Target, a lipopolysaccharide assembly protein from Hydrogenivirga: MRVIPLALALYFSLVFSEPFCIKGVENDTREPYLNYALLKTVEKAVLEIGGELRCEGDAKGILIRIKNFKETPIAYTPQQRVSSYNLNLSFEVVVGDRSFSLSGVVPYSLVSGGLGDIPRRRAIDDLLDKIYLDLLQNLRR

Starting minibinder: MKTIYNLPMASPEAYALLDELYDAMYTASEEEFFELAAKIRRYARRKGDKTLLRRVDAAVADYRHYLANQ

In silico complex, binder last:
């Protein structure tokens, strides 16, 4: 009966996911939040493309390499202090024997009398959200 | 600084705890951060969540590196 082989093949495809293991994040920057943010974003992307996250067996390795993380002043107060930055992030994703690079730029403003760490952290999250579809598309390749 | 993971995915509950810990990295005192990390470790031990234990260890390492480079 020819139909049984096709049905079995469709069933087989539905219950098996391609395994991935995120090996690590190479981060030479001064911003430790990038380690967590990138890990979390790539994990979400692997699951969204239908992959499985495990680090045993023949899982395809993922290594994340931060290539650039820079803040460029774009606005100043009347007292000539920086009031806004463009945050630039670029990173390489090595997946098995191939790789791809992603980059983005988002602005953020310093809060008066406050620390710059919270706005910078939020800007990192916003940047990763903006490039997320590109990440999905590159992981599917 | 280089952080190496060979970790399975954390559960949604574990991510909520890790989000709180990374928030504390920037908003809490040094003492408050380590108290929170210890609390999360005890929770992870009670649940047998080895992934959360290792993720908390990674967050503590990230924090110590951040403190050393201020």
């Amino acid at each position: 009966m020819r139909v049984i082989p096709l049905a079995l093949a469709l069933y087989f495809s539905l219950v098996f996911s391609e395994p991935f293991c995120i090996k690590g994040v190479e981060n030479d920057t001064r911003e430790p939040y990038l380690n967590y943010a990138l890990l979390k974003t790539v994990e979400k992307a692997v699951l969204e493309i239908g992959g499985e996250l495990r680090c045993e067996g023949d899982a395809k390795g993922i290594l994340i390499r931060i290539k650039n993380f820079k803040e460029t002043p774009i606005a100043y107060t009347p007292q000539q202090r920086v009031s806004s930055y463009n945050l630039n992030l670029s990173f390489e994703v090595v997946v098995g024997d191939r790789s791809f690079s992603l980059s983005g730029v988002v602005p953020y403003s310093l809060v008066s009398g406050g620390l710059g760490d919270i706005p910078r952290r939020r800007a990192i999250d916003d940047l990763l959200d903006k490039i997320y579809l590109d990440l999905l598309q590159n992981l599917r390749r | 600084m280089k952080t190496i993971y060979n970790l399975p995915m954390a559960s949604p509950e574990a991510y909520a705890l890790l989000d709180e810990l990374y928030d504390a990295m920037y908003t809490a005192s040094e003492e408050e951060f380590f108290e929170l990390a210890a609390k999360i470790r005890r929770y992870a031990r009670r649940k047998g969540d080895k992934t959360l234990l290792r993720r908390v260890d990674a967050a503590v390492a990230d924090y110590r590196h951040y403190l050393a480079n201020q």

Every structure and outcome here is computed by a predictive model, and no binding has been measured.

## Design 1: Strand, loop and helix

What do I4K, N6G and T27I do to the starting binder? Predicted binding is essentially unchanged, so the start remains the running best. Binder positions 4 and 6 only graze the target before and after, and Ile27 rests against target Ile118 just as Thr27 does.

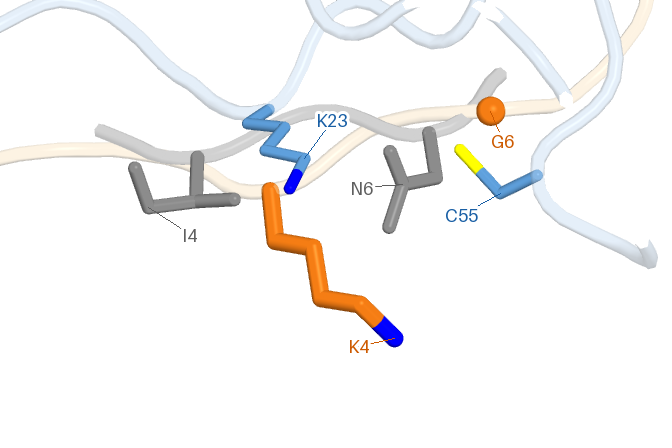
N6G and I4K near target Lys23 and Cys55, with the old binder overlaid on the new pose, old side chains gray, new ones orange and target residues blue. Dashes in these pictures mark polar contacts in a single prediction; the text goes by what most predictions agree on, which may be fewer bonds.

## Design 2: Positions 5, 9 and 18

How do Y5W, M9Q and L18A fare? They weaken predicted binding and are discarded. In the running best, binder Tyr5 lies against target Gly24, Val25 and Leu39, Met9 against Leu47 and Leu53, and Leu18 against Tyr36. Disturbed hydrophobic packing is a plausible cause, but the variant has no reliable pose to confirm it.

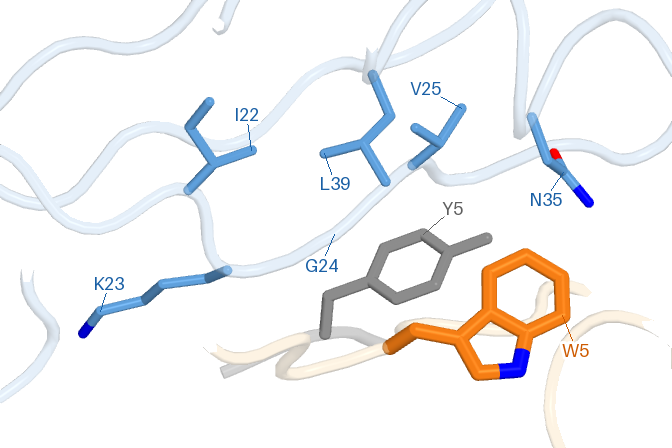
Y5W with target Lys23, Gly24, Val25 and Leu39.

## Design 3: Positions 1, 15 and 55

What follows from M1Q, Y15F and R55Q? Predicted binding is much weaker, and all are dropped. Target Glu43 normally takes a hydrogen bond from binder Tyr15 and a salt bridge from Arg55. Removing that hydroxyl and that charge may strand the glutamate, although the model cannot place this variant with confidence.

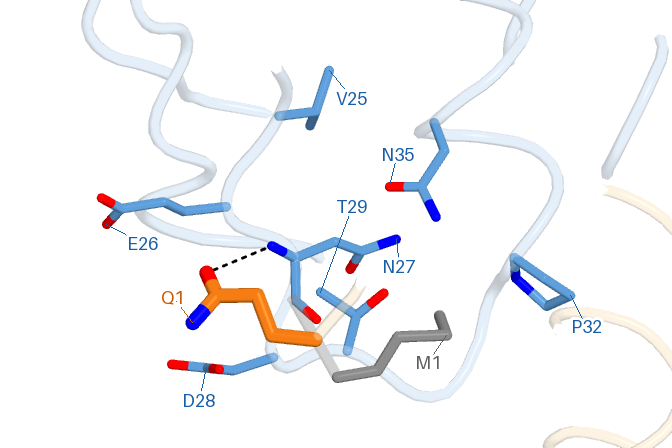
M1Q with target Glu26, Asn27 and Asp28.

## Design 4: Glycines in the loop

Do N6G, M9G and T27I make a difference? Predicted binding holds about level, and the start stays. Gly9 gives up methionine's packing with target Leu47 and Leu53, and some nearby strand contacts disappear, suggesting that the methionine is dispensable.

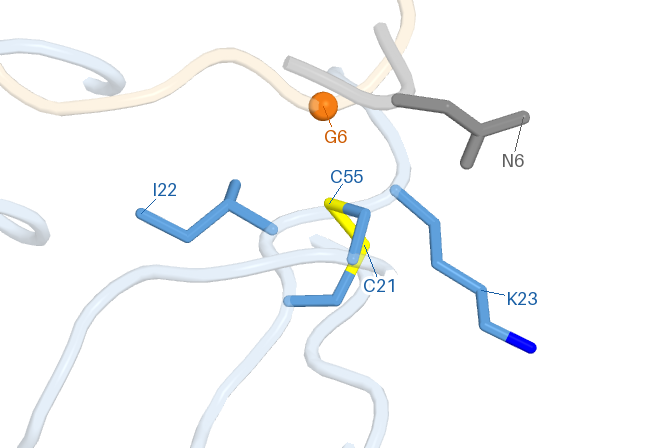
N6G with target Cys21, Ile22, Lys23 and Cys55.

## Design 5: Position 2

What does K2L do alone? Predicted binding is stronger, making this the running best. Lys2, on the binder's strand, forms a salt bridge with target Glu26. Leucine loses it but spreads its packing across target Gly24, Val25 and Glu26. Covering this strand surface seems worth more than an ion pair, for which water can compete.

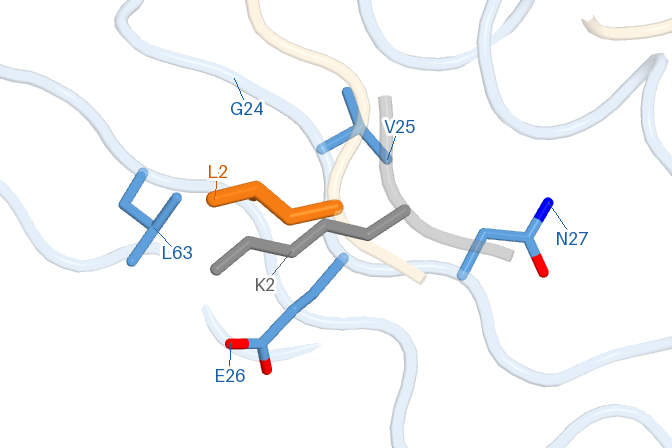
K2L with target Gly24, Val25 and Glu26.

## Design 6: Positions 1, 19 and 26

What happens with M1N, D19W and Y26L? The result is weaker predicted binding, and none is kept. Asn1 preserves the backbone bonds, but in the binder's first helix, Trp19 forfeits aspartate's hydrogen bonds to target Tyr36 and salt bridge to Lys40. Leu26 loses the bond to target Glu31. The binder shifts, and its new contacts, including tryptophan's with target Glu43, Lys44 and Leu47, apparently do not compensate.

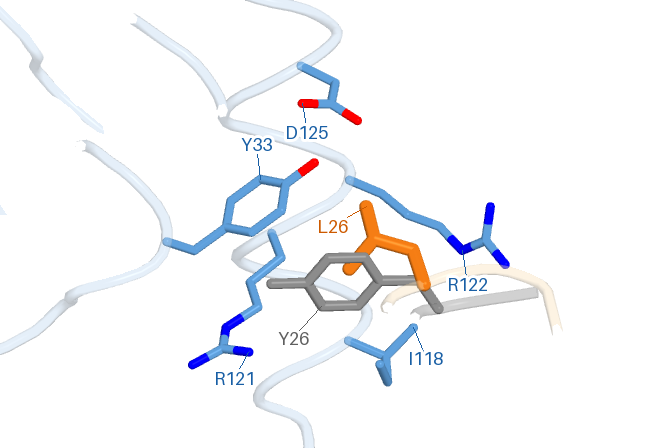
Y26L near target Tyr33, Arg121 and Arg122, with the old binder overlaid on the new pose.

## Design 7: Loop and second helix

Where do L7S, M9G and K47T lead? To stronger predicted binding, and all join the running best. The contacts do not explain why. Binder position 7 still only brushes the target, Gly9 sheds methionine's packing, and position 47 has no lasting contact as either residue.

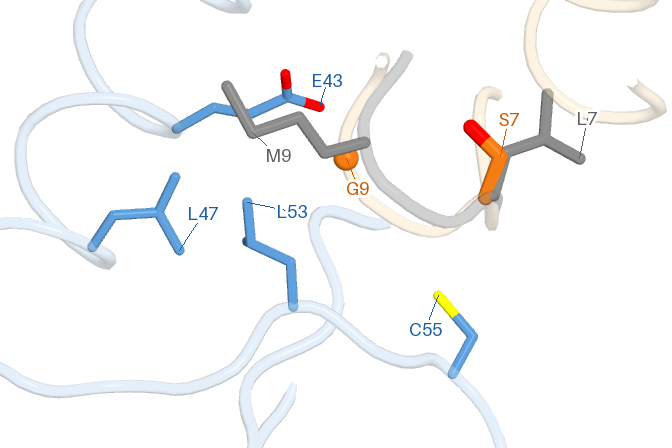
M9G and L7S with target Glu43, Leu47, Leu53 and Cys55.

## Design 8: Positions 6, 45 and 65

What about N6G, R45E and H65Q? This design is predicted to bind more strongly and becomes the running best. Gly6 keeps a backbone bond to target Ile22 but loses its contacts with Lys23. Glu45 stays off the interface, Gln65 skims target Pro32, and binder Asn69 gains packing against target Arg30. No single substitution can be credited, and N6G also appears in designs that bring no gain.

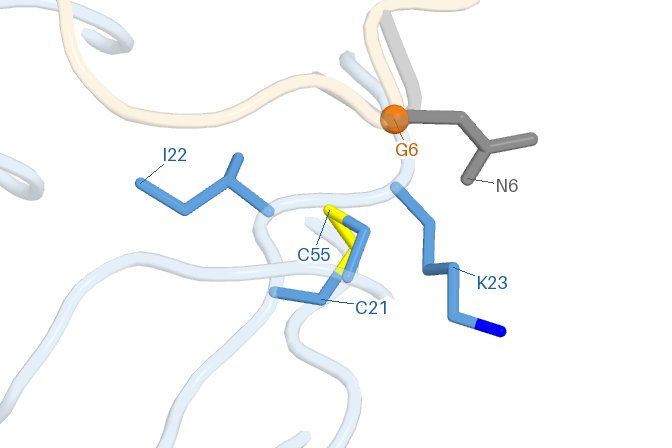
N6G beside target Cys21, Ile22, Lys23 and Cys55.

## Design 9: Position 62

Does D62N, in the binder's third helix, matter? Yes, predicted binding weakens, so aspartate stays. Asparagine still bonds to target Asn35 but no longer lies against Pro32. Further along, binder Tyr66 loses its bond to target Asp117, and Asn69 its packing with target Arg30. Despite new contacts from the first helix, the third may be less well seated.

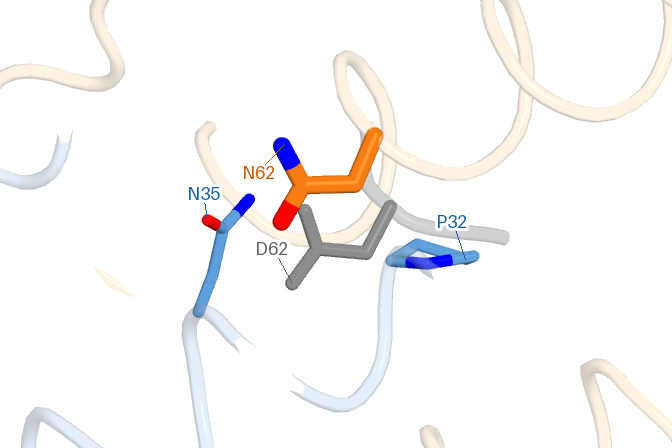
D62N with target Pro32 and Asn35.

## Design 10: Position 26

How does Y26Q compare? Predicted binding is about the same, and tyrosine is retained. Tyr26 bonds to target Glu31 and touches Tyr33, Asp117 and Arg121, whereas glutamine lies against Ile118 and Arg121. Binder Tyr66 also gains packing with target Asp117. Neither the ring at 26 nor its hydrogen bond appears essential.

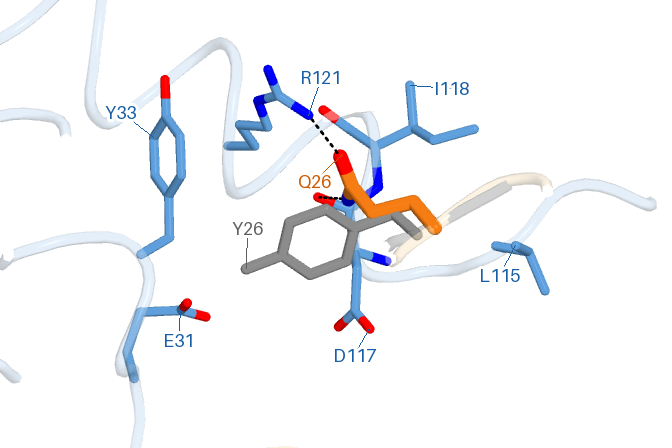
Y26Q with target Glu31, Tyr33, Asp117, Ile118 and Arg121.

## Design 11: Positions 15, 55 and 66

What is the effect of Y15Q, R55Q and Y66M? Much weaker predicted binding leaves the running best in place. The glutamines still touch target Lys40 and Leu39, but neither bonds to Glu43. Position 15 also loses its packing with target Tyr36, and Met66 lacks tyrosine's bond to target Asp117. As in design 3, depriving Glu43 of partners is a likely contributor.

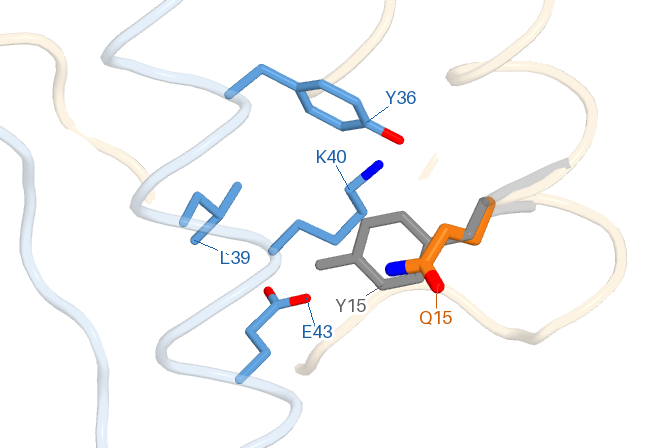
Y15Q with target Tyr36, Leu39, Lys40 and Glu43.

## Design 12: Positions 7, 26 and 62

How do S7P, Y26F and D62Y turn out? Predicted binding is far weaker, so they are set aside. No trustworthy pose emerges. Since position 26 can spare its bond to target Glu31, likelier causes are a bulky tyrosine replacing Asp62 beside target Pro32 and Asn35, or proline constraining the binder's loop.

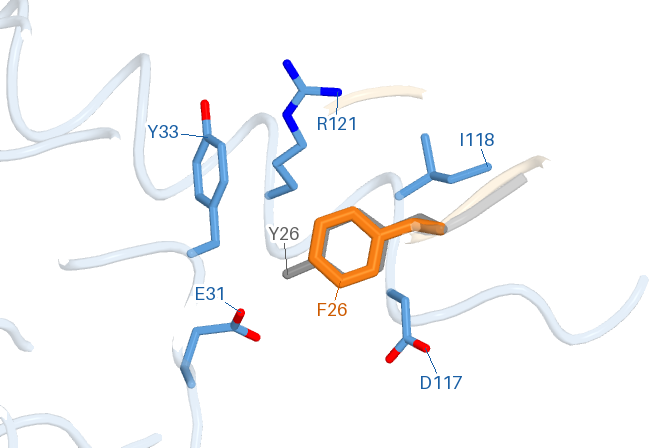
Y26F near target Glu31, Tyr33, Asp117 and Arg121, with the variant overlaid on the earlier pose.

## Design 13: Positions 2, 22 and 26

What comes of L2K, Y22P and Y26H? The model predicts far weaker binding, and none carries forward. The variant's placement is uncertain, so its contacts are unknown. L2K reverses a favorable substitution, while proline removes a ring that nestles against target Tyr33 and Tyr36 and may distort the binder's first helix.

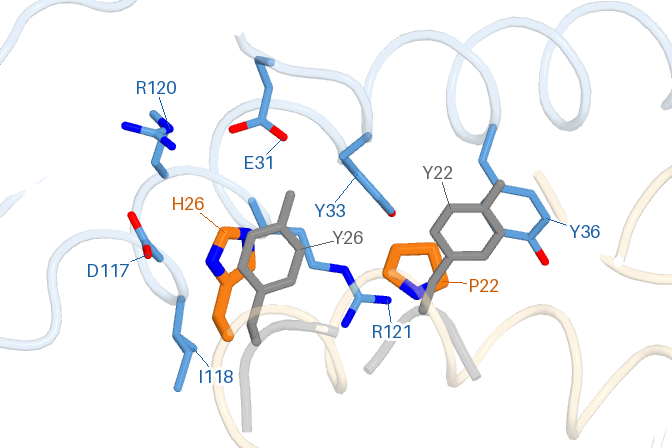
Y26H and Y22P near target Glu31, Tyr33, Tyr36 and Arg121, with the variant overlaid on the earlier pose.

## Design 14: Positions 2, 9 and 10

Do L2M, G9D and A10V change the picture? Predicted binding is weaker, and the running best stands. Met2 only grazes the target strand that leucine covers, Asp9 finds no lasting partner, and Val10 remains peripheral. Binder Thr3, Tyr5 and Tyr15 lose contacts too. Leucine's branched shape may matter here, though L2M is not tested alone.

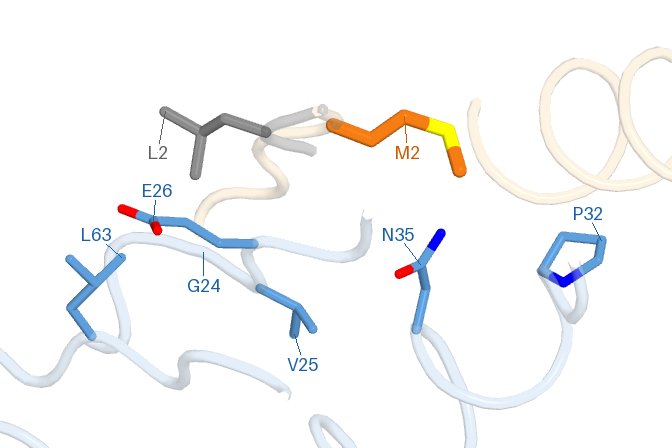
L2M with target Gly24, Val25 and Glu26.

## Design 15: Aromatic substitutions

What do M1F, Y22H and R55F bring? Predicted binding is a great deal weaker, and they are discarded. Phe1 keeps the backbone bonds, and His22 still meets target Tyr33 and Tyr36. Phe55 lies against target Tyr36 and Leu39 but cannot form a salt bridge with Glu43. That loss may dominate, although binder Tyr26, Tyr66 and Asn69 also give up contacts.

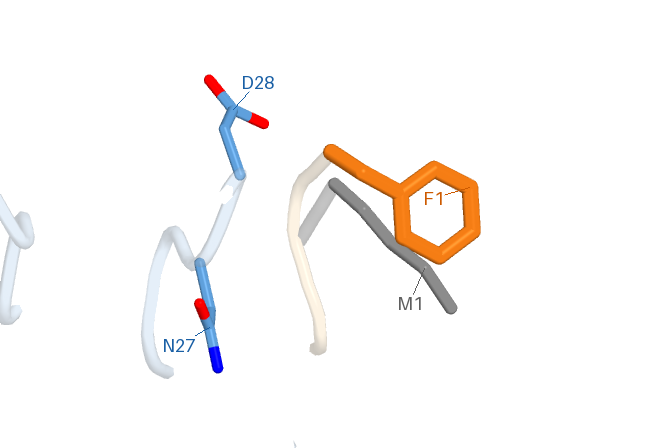
M1F with target Asn27 and Asp28.

## Design 16: Positions 1, 5 and 69

How do M1V, Y5D and N69S perform? They leave predicted binding much weaker and are not adopted. Asp5 keeps the backbone bond to target Lys23 but loses packing with Gly24, Val25 and Leu39, and its negative charge near Glu43 is probably repelled. Val1 loses the bond to target Asp28, and Ser69 nearly loses touch with target Arg30.

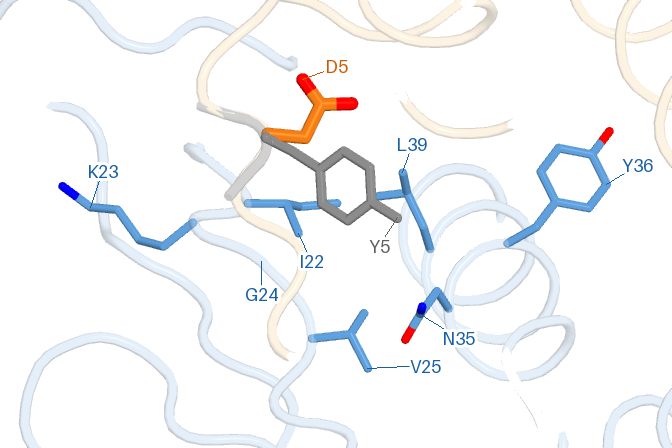
Y5D with target Lys23, Gly24, Val25 and Leu39.

## What the target favors

The overall best is design 8, carrying K2L, N6G, L7S, M9G, R45E, K47T and H65Q. It has a confidently modelled interface and far stronger predicted binding than the start.

Its sequence: MLTIYGSPGASPEAYALLDELYDAMYTASEEEFFELAAKIRRYAERTGDKTLLRRVDAAVADYRQYLANQ

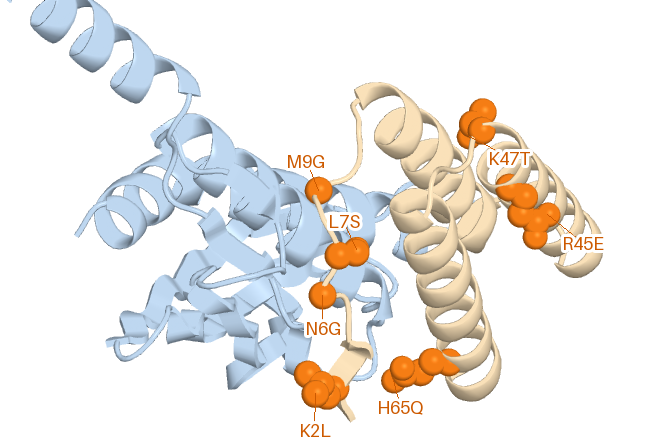
The final complex, with the target pale blue, the binder pale orange and side chains that differ from the start as orange spheres.

The predictions favor a binder whose first residues pair backbone to backbone with the target from Ile22 to Asn27. Leucine at binder position 2 covers this strand, and aspartate at 62 suits target Pro32 and Asn35 better than asparagine. Both preferences come from isolated substitutions.

Combined substitutions suggest keeping binder Tyr5 against target Val25 and Leu39, Tyr15 and Arg55 as hydrogen-bonding and positively charged partners for target Glu43, Asp19 beside target Tyr36 and Lys40, and Tyr22 against target Tyr33 and Tyr36. Small residues are accepted at binder loop positions 6, 7 and 9, as is glutamine at 26.

The predictions argue against removing the positive charge at binder position 55, placing an acidic side chain near target Glu43, putting proline in the first helix, or adding bulk at positions 19 and 62.